Scientist: The target is a phage tail assembly protein from Enterobacteriaceae.

Target sequence: MAQDYHHGVRVVEINEGKRGKTEIAEIVLRKPQSGALRGTRLQAIMDMDVGAMMTIIPRISTPALTAQEMAEMDPADLTALSVEVVTFLLKKSVLAGLPTA

Starting nanobody, numbered sequentially: DVQLVESGGGLVQAGGSLRVSCAASGRTYETPTSGWFRQAPGKEREFVAAITRYGRKTYYADSVKGRFTISRDSAKNTVYLQMNSLKPEDTAVYYCAALSLRNPLGPRDPSSYAYWGQGTQVTVSS

Structure prediction before any mutation:
């Protein structure tokens, strides 16, 4: 996980993901520009508000997740994606002080 | 701009074991899932195994389940395929491949893979 903070991209392995017969084992998140945050509140993002995350994650994910996919997502997968969204908003100096787990 | 180089192929007797390796270089952060495919003469390239970037999920073709194990060493940017209980029908050129960040789905589908090595020959004698 720490190696993927480079270049504004994070690869998130998810527990369950399918689109028809195609497995989705990983979702790629790109660093959001401020326009991707439109319609949400920064504090809601920092609090990991589910509504804010369901709005933002589809805008920055590859594959671009649909509203139905977000609504049916395993909560543990939603949490993993949400943590990475919050991490994108942190300054590098804050990230450098965090322990690796 | 990712380069994949396979090694470790060779001749082995049926029932034996062999480990092939795939070393990645270049912009390796561009490759989430890595996989192994094989192609026997006169046959289409077929899926063998795949492993996600952090190794939490692995995928195997039914024909190799229980005999082959895919693993990776992130520090060395290397993916391994341990092949046990080898059979003559496992004889093929084994190709290392990787998905890209632009299309990170379809780990079993060779058309989904963006990066390919040149292959290493594995020959299983009876």
């Amino acid at each position: 996980m720490a190696q993927d903070y480079h270049h504004g991209v994070r690869v998130v392995e998810i527990n369950e993901g399918k689109r028809g017969k195609t497995e989705i084992a990983e979702i790629v998140l790109r660093k959001p520009q401020s326009g991707a945050l439109r319609g949400t509140r920064l504090q809601a993002i920092m609090d990991m508000d589910v509504g804010a995350m369901m709005t933002i994650i589809p805008r920055i994910s590859t594959p671009a997740l649909t509203a139905q996919e977000m609504a049916e997502m395993d909560p543990a997968d939603l949490t993993a994606l949400s943590v990475e969204v919050v991490t994108f908003l942190l300054k590098k100096s804050v990230l450098a002080g965090l322990p690796t787990a | 701009d990712v380069q994949l180089v396979e090694s470790g192929g060779g001749l082995v007797q049926a029932g034996g074991s062999l480990r092939v390796s795939c070393a990645a270089s270049g912009r390796t952060y561009e490759t989430p899932t890595s996989g192994w495919f094989r192609q026997a003469p006169g046959k289409e390239r077929e899926f063998v195994a795949a492993i996600t970037r952090y190794g939490r999920k692995t995928y195997y073709a039914d024909s190799v389940k229980g005999r082959f194990t895919i693993s990776r060493d992130s520090a060395k940017n290397t993916v391994y395929l341990q092949m046990n209980s080898l059979k003559p029908e496992d004889t093929a050129v084994y190709y290392c491949a990787a998905l890209s960040l632009r299309n990170p789905l379809g780990p079993r589908d060779p058309s989904s893979y963006a990066y390919w090595g040149q292959g290493t020959q594995v020959t299983v004698s009876s």

All structures and effects on binding here are computed predictions rather than measurements.

Does swapping the binder's Tyr29 to Asp and Leu101 to Ile disrupt its association with the target?

Colleague: No, association is predicted to improve, and this becomes the baseline. In CDR1, Tyr29 rests against the target's His7, whereas Asp only grazes His6. In CDR3, Ile keeps Leu's hydrophobic contact with target Val9 and Val28. Elsewhere, binder Arg53 gains a backbone hydrogen bond to target Glu13, and target Glu23 trades a salt bridge with binder Arg108 for a hydrogen bond with Tyr59. Neither swap can be credited alone.

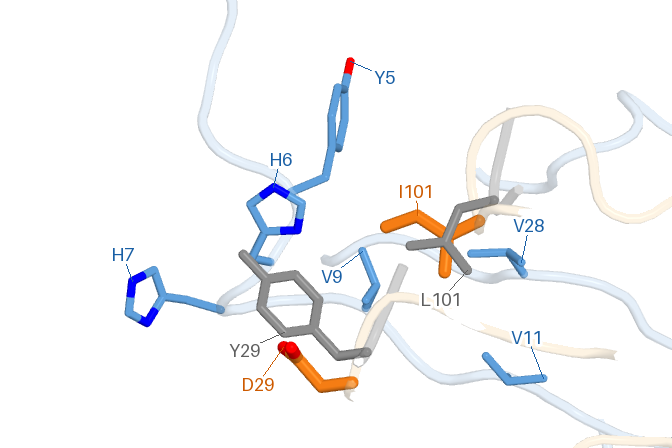
Binder Tyr29 to Asp and Leu101 to Ile near target His6, His7, Val9 and Val28, with old side chains gray, new ones orange and target residues blue. These views use one predicted model apiece and draw its polar contacts as dashes; the discussion ignores those that don't recur across predictions.

Scientist: How does a variant with Ile101 to Ala and Pro104 to Tyr stack up against the baseline?

Colleague: Far behind, with no reliable binding arrangement predicted. Ile101 covers the target's Val9 and Val28, and Pro104 meets Val28 and Thr62. Ala may leave that patch underfilled, while Tyr adds bulk and removes proline's restraint on CDR3.

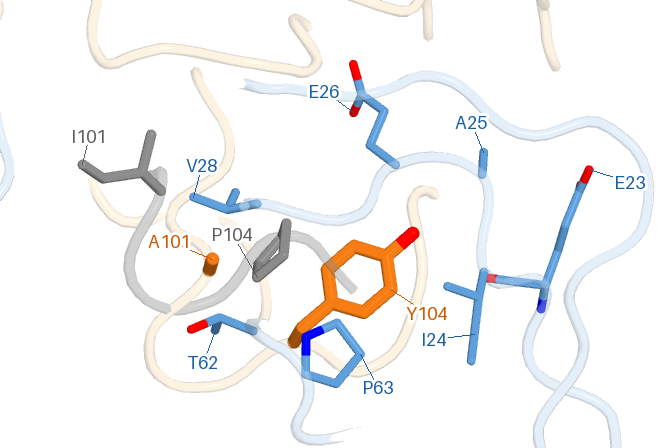
Ile101 to Ala and Pro104 to Tyr, overlaid on the baseline pose near target Val28, Thr62 and Pro63.

Scientist: Do Pro32 to Arg and Thr52 to Tyr bring about stronger binding?

Colleague: No, predicted binding weakens sharply, and the binder finds no convincing position. Pro32 sits against the target's Val11. Thr52, in CDR2, nestles against target Glu13 and Glu26 and hydrogen-bonds to Glu13. Either larger replacement could crowd this area.

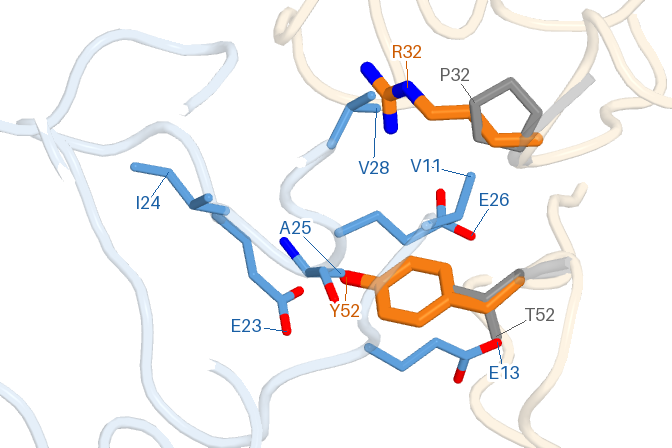
Pro32 to Arg and Thr52 to Tyr, superimposed on the baseline pose near target Val11, Glu13 and Glu26.

Scientist: How would you rate Pro32 to Ala with Arg53 to Tyr?

Colleague: Neutral, most likely, in the predictions, so the baseline stays. Ala32 gives up the target's Val11 and just brushes Glu26. Tyr53 preserves Arg's contact with Val11 and its backbone hydrogen bonds to target Glu13 and Glu26, suggesting that a positive charge is dispensable there.

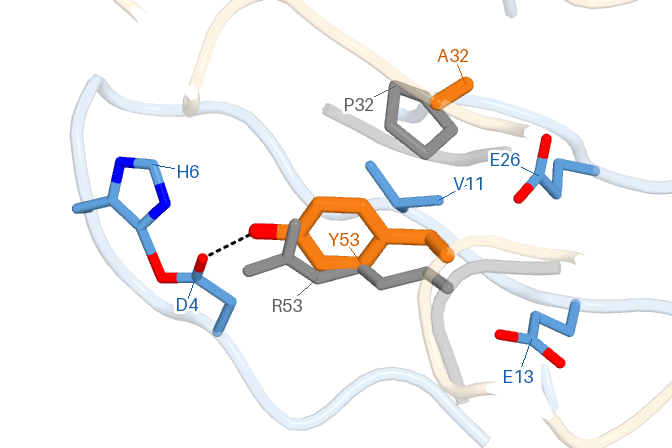
Pro32 to Ala and Arg53 to Tyr beside target Val11, Glu13 and Glu26.

Scientist: Do Asp29 to Thr and Thr52 to Tyr weaken the interaction?

Colleague: Yes, severely, by prediction, leaving no dependable pose. Asp29 has only a glancing contact with the target's His6, while Thr52 bonds to Glu13. Tyr52 has now failed with different partners, so I suspect its ring doesn't fit, though Thr29 may contribute.

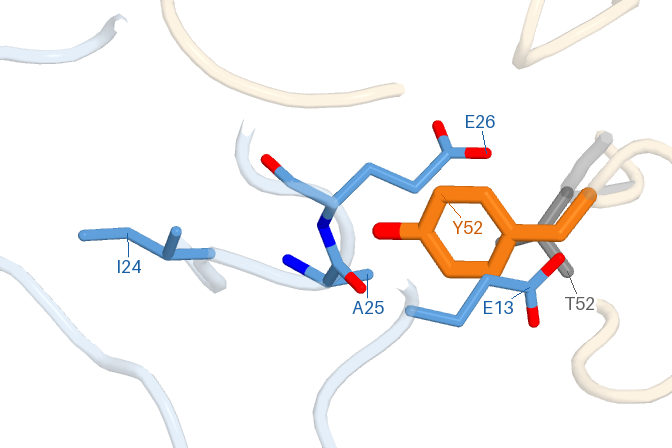
Thr52 to Tyr, laid onto the baseline pose near target Glu13 and Glu26.

Scientist: Do Pro32 to Trp and Arg56 to Glu disrupt association?

Colleague: Yes, the predicted disruption is large, and the placement becomes uncertain. Trp may be too big for Pro32's spot against the target's Val11. Arg56 lies along target Glu13 and bonds to it through the backbone, so Glu there could bring like charges together.

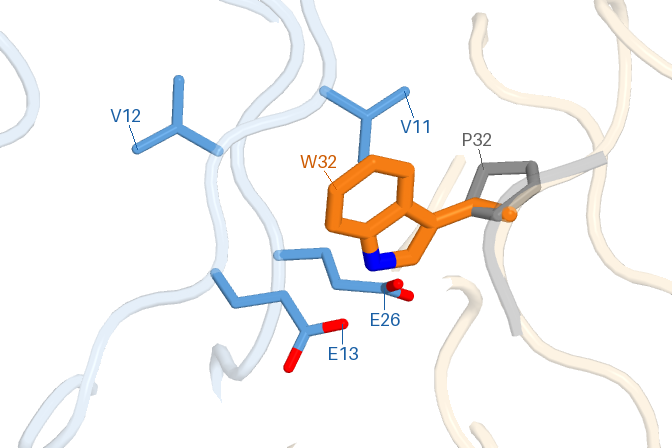
Pro32 to Trp, overlaid on the baseline pose near target Val11, Glu13 and Glu26.

Scientist: Where does Asp29 to Thr with Thr33 to Leu stand against the baseline?

Colleague: Far behind in the predictions, without a trustworthy pose. Thr33 hydrogen-bonds to the target's Glu26 through both backbone and side chain, and Leu has no hydroxyl to offer. That is a plausible cause, but Thr29, replacing the Asp near target His6, also appears in the earlier failure.

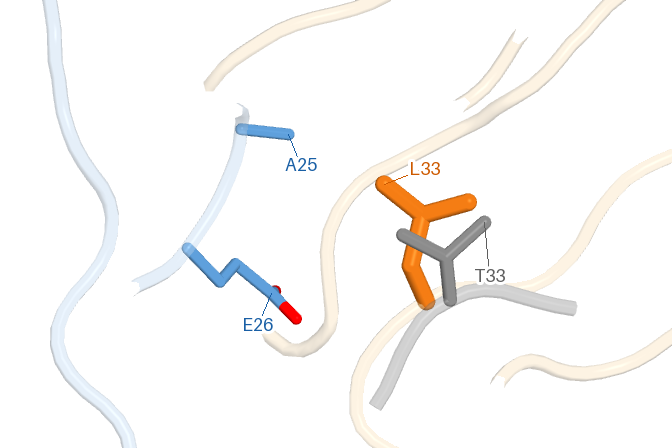
Thr33 to Leu beside target Ala25 and Glu26.

Scientist: Does stronger binding result from Arg27 to Trp and Asp29 to Gln?

Colleague: No, modelled binding is much weaker, and no clear arrangement emerges. In CDR1, Arg27 leans on the target's His6 and Asp29 skims it. Such modest contacts don't readily explain so large a loss.

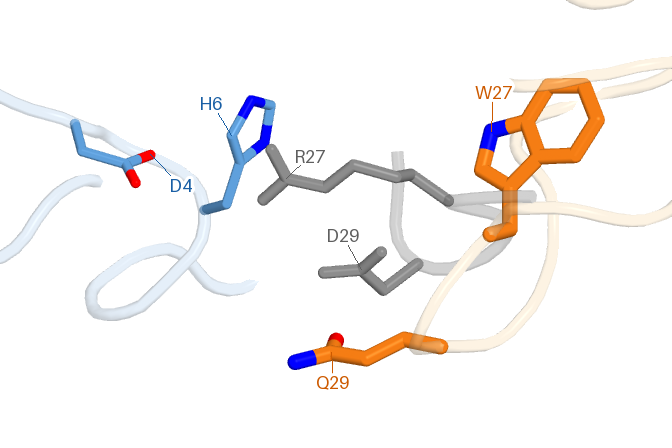
Arg27 to Trp and Asp29 to Gln, placed on the baseline pose near target Asp4 and His6.

Scientist: What's your rating of Arg27 to Lys with Arg53 to Ala?

Colleague: Harmful, according to the predictions. Lys27 keeps the charge but loses steady contact with the target's His6. Ala53 retains the backbone bonds to target Glu13 and Glu26 but no longer reaches Val11. Since Tyr does reach it and is tolerated, position 53 may need some bulk, although Lys27 could share the blame.

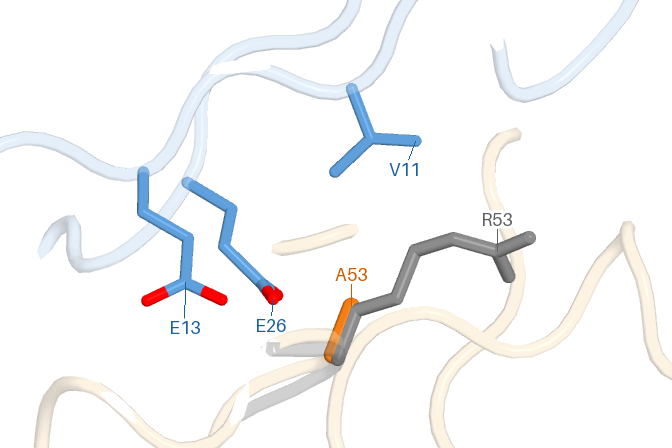
Arg53 to Ala near target Val11, Glu13 and Glu26.

Scientist: Is the interaction weakened by Arg102 to Asp and Leu105 to Ile?

Colleague: No, it is predicted to tighten, and both CDR3 swaps enter the baseline. Arg102 hardly reaches the target's Thr62, whereas Asp forms a salt bridge with target Arg30. Ile105 keeps Leu's contacts with target Ile24 and Pro63 and adds Thr22. Charge pairing and closer packing could both help, despite binder Tyr59 losing its hydrogen bond to target Glu23.

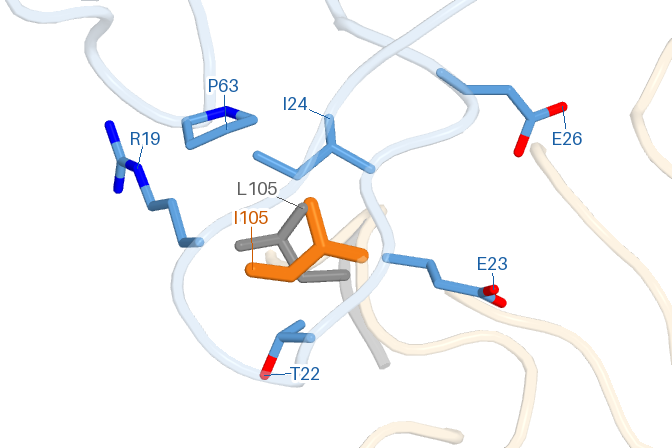
Leu105 to Ile among target Thr22, Ile24 and Pro63.

Scientist: Do Tyr59 to Arg and Asp102 to Phe disrupt association?

Colleague: Yes, predicted association suffers. In CDR2, Arg59 keeps Tyr's contact with the target's Glu23 and adds a salt bridge. Phe102, however, forfeits the bridge to target Arg30 and only grazes Thr62. The new charge pair apparently doesn't make up for what is lost.

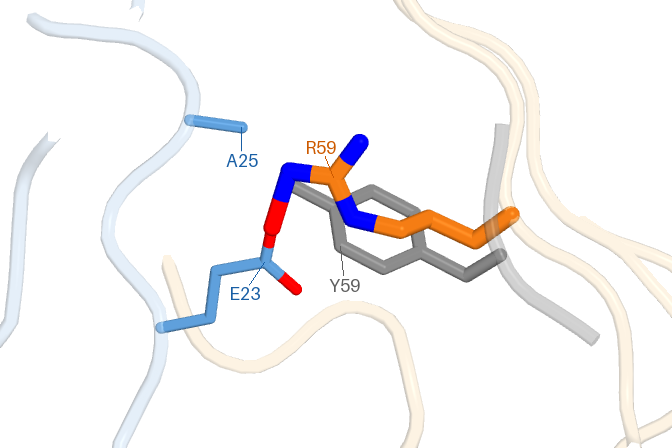
Tyr59 to Arg beside target Glu23 and Ala25.

Scientist: How does Thr31 to Ile with Arg56 to His compare with the baseline?

Colleague: Roughly level in predicted binding, so neither is kept. Position 31, in CDR1, makes no lasting target contact with either residue. His56 maintains Arg's packing and backbone bond with the target's Glu13 and adds a side-chain hydrogen bond, while binder Arg53 loses its backbone bond there. These changes may offset each other.

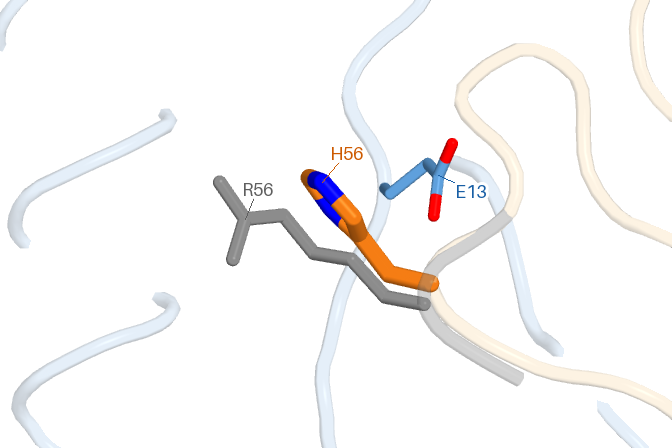
Arg56 to His beside target Glu13.

Scientist: Do Thr52 to Asp and Asp102 to Gly strengthen binding?

Colleague: No, predicted binding falls steeply, with no credible pose. Asp52 would put a negative charge where Thr touches the target's Glu13 and Glu26, and Gly102 cannot pair with target Arg30. Repulsion and lost attraction may combine.

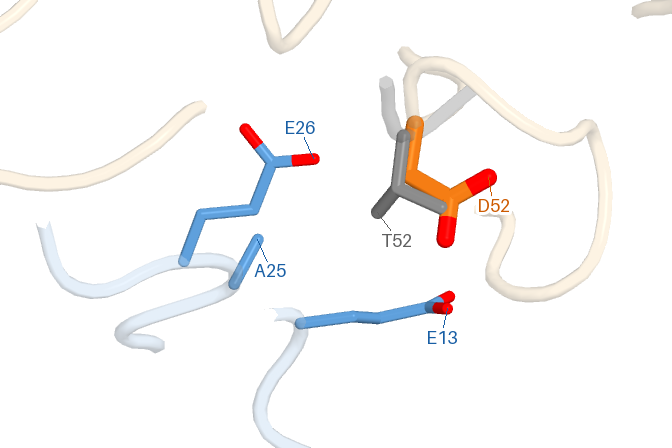
Thr52 to Asp near target Glu13, Ala25 and Glu26.

Scientist: How do you rate Tyr59 to Glu with Ile105 to Tyr?

Colleague: Most likely harmful to predicted binding. Glu59 replaces a ring resting on the target's Glu23 with a like charge, while Tyr105 still meets target Thr22, Ile24 and Pro63, as Ile does. Repulsion is the more obvious suspect, though the same neighbors needn't mean an equally good fit for Tyr105.

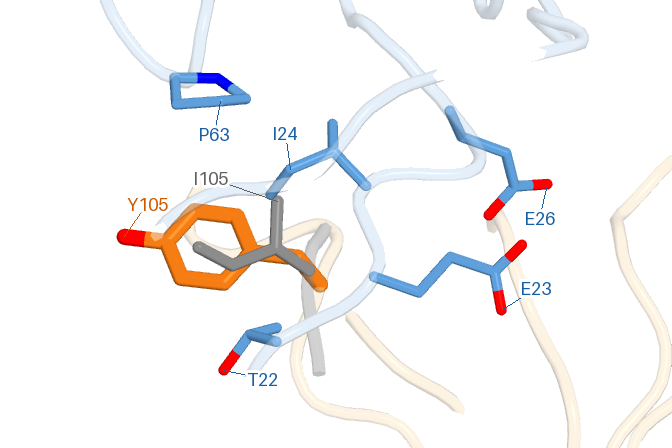
Ile105 to Tyr among target Thr22, Ile24 and Pro63.

Scientist: Do Arg56 to Gly and Arg108 to Val weaken the interaction?

Colleague: No, the modelled interaction is essentially unaffected, and the baseline stands. Gly56 loses the packing on the target's Glu13 but keeps the backbone bond. In CDR3, Val108 drops Arg's faint contact with target Glu23, to which binder Tyr59 regains a hydrogen bond. Neither arginine side chain seems essential here.

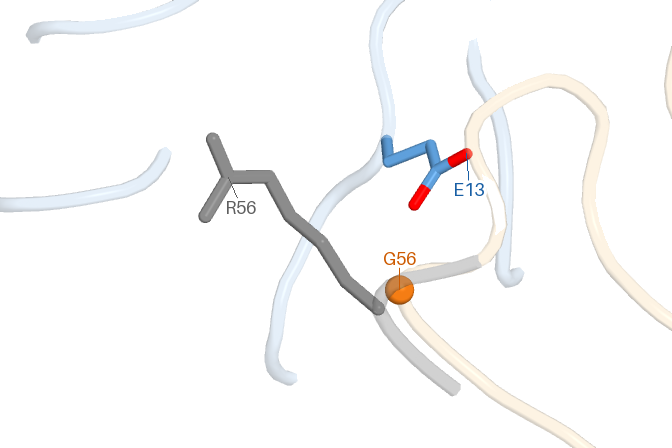
Arg56 to Gly next to target Glu13.

Scientist: Is association disrupted by Gly55 to Asn and Arg56 to Tyr?

Colleague: Yes, badly, in the prediction. In CDR2, Asn55 keeps Gly's backbone bond to the target's Glu13 and adds packing and a side-chain bond, but Tyr56 loses Arg's hold on that residue. The binder shifts: its Thr52 leaves target Glu26, and its Arg53 leaves both Val11 and Glu26. Fresh CDR1 contacts, including ones with target Tyr5 and His6, apparently don't compensate.

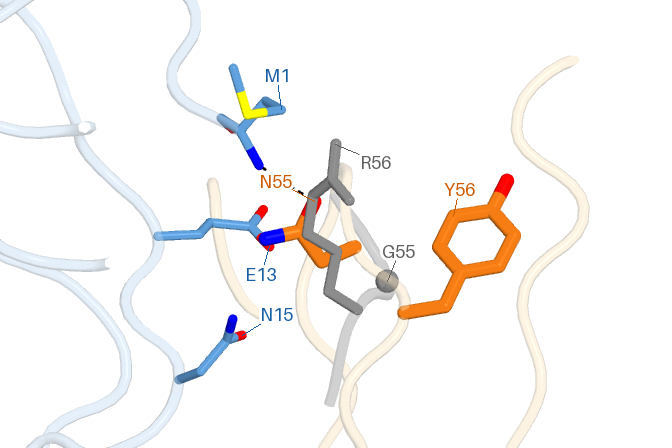
Gly55 to Asn and Arg56 to Tyr near target Met1, Glu13 and Asn15.

Scientist: How does Tyr54 to Trp with Arg108 to Glu stack up?

Colleague: About even with the baseline in the predictions, and it isn't adopted. In CDR2, Trp54 preserves Tyr's packing and backbone bond with the target's Glu13 and adds a hydrogen bond to Val11's backbone, while binder Arg53 loses its bond to Glu13. Glu108 makes no steady target contact, which may be why reversing the charge is tolerated.

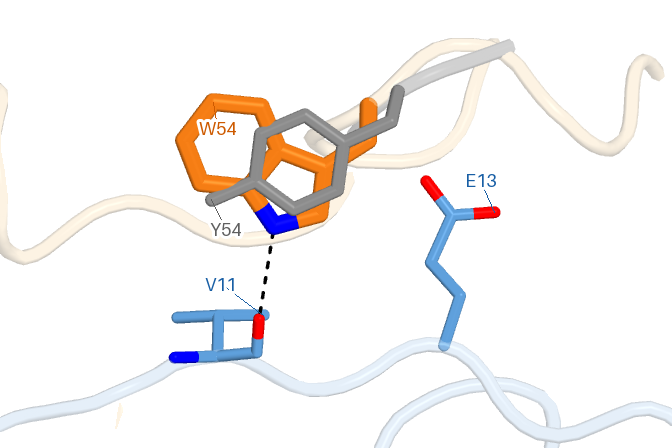
Tyr54 to Trp beside target Val11 and Glu13.

Scientist: Do Pro32 to Val and Arg56 to Ser bring about stronger binding?

Colleague: Yes, stronger binding is predicted, making this the new baseline. Val32 keeps Pro's contact with the target's Val11 and also reaches Glu26. Ser56 retains the backbone bond to target Glu13 and exchanges Arg's packing for a side-chain hydrogen bond. Binder Asp29 and Tyr54 gain packing on target His6 and Val11 respectively, though binder Gly55 loses its bond to Glu13 and Ile101 leaves Val9. Compact side chains seem to suit both sites, but their separate effects are unknown.

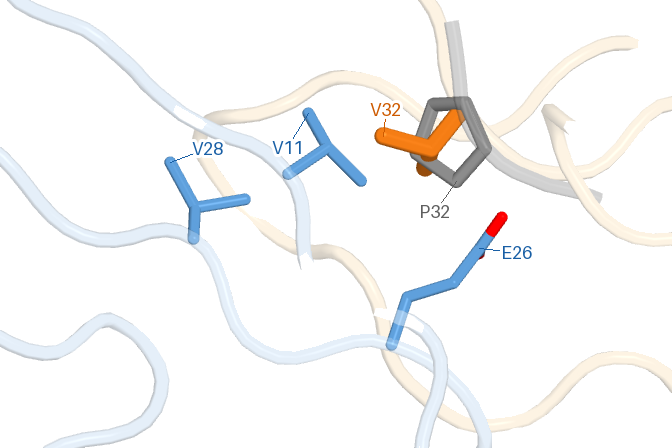
Pro32 to Val near target Val11, Glu26 and Val28.

Scientist: How would you rate Thr52 to Pro with Arg108 to Asn?

Colleague: Very harmful, by prediction. Pro52 still touches the target's Glu13 and Glu26 but cannot supply Thr's hydrogen bond. Asn108 loses the salt bridge to target Glu23 that Arg makes in this baseline. I suspect position 52 more, since every variant replacing Thr fares badly, while earlier swaps at 108 are tolerated, albeit with no bridge to lose.

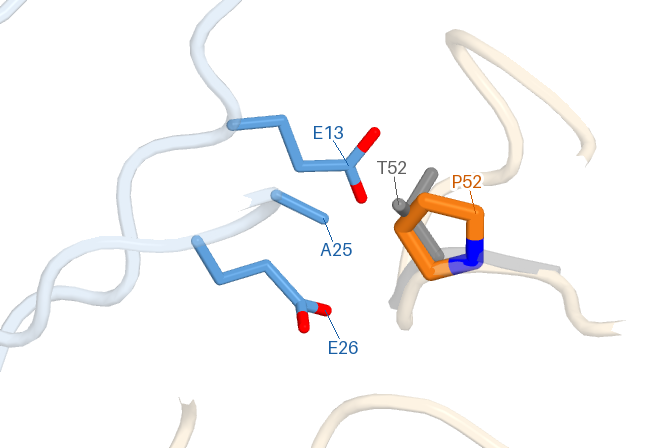
Thr52 to Pro beside target Glu13, Ala25 and Glu26.

Scientist: Which design is best overall?

Colleague: The one carrying Tyr29 to Asp, Pro32 to Val, Arg56 to Ser, Leu101 to Ile, Arg102 to Asp and Leu105 to Ile. Its predicted binding is far better than the starting nanobody's, with moderate confidence in the interface.

Final sequence: DVQLVESGGGLVQAGGSLRVSCAASGRTDETVTSGWFRQAPGKEREFVAAITRYGSKTYYADSVKGRFTISRDSAKNTVYLQMNSLKPEDTAVYYCAALSIDNPIGPRDPSSYAYWGQGTQVTVSS

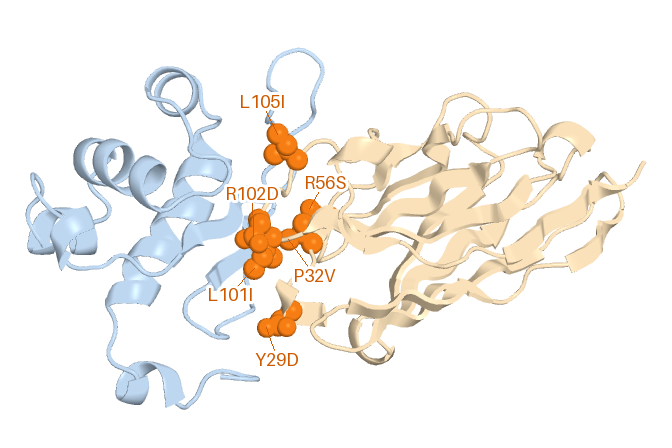
The whole final complex, with the target pale blue, the binder pale orange and side chains that differ from the start as orange spheres.

Scientist: What does this target want from a binder?

Colleague: The predictions favor small hydrogen-bonding side chains against the target's Glu13 and Glu26, namely binder Thr33, Thr52 and Ser56, supported by backbone bonds from CDR1 and CDR2. Around target Val11, they favor a compact hydrophobic residue at binder position 32, a large side chain at 53 and an aromatic at 54. In CDR3, they favor Ile101, Pro104 and Ile105 across the target's Val28, Pro63 and Ile24, with Asp102 facing target Arg30. Binder Tyr59 suits target Glu23, and Arg27 and Asp29 are worth keeping near target His6.

They disfavor replacing binder Thr52, putting Arg or Trp at 32, enlarging 55 and 56 together, and placing acids at 52, 56 or 59, close to the target's glutamates. Because the swaps come in pairs, each single-position preference remains an inference.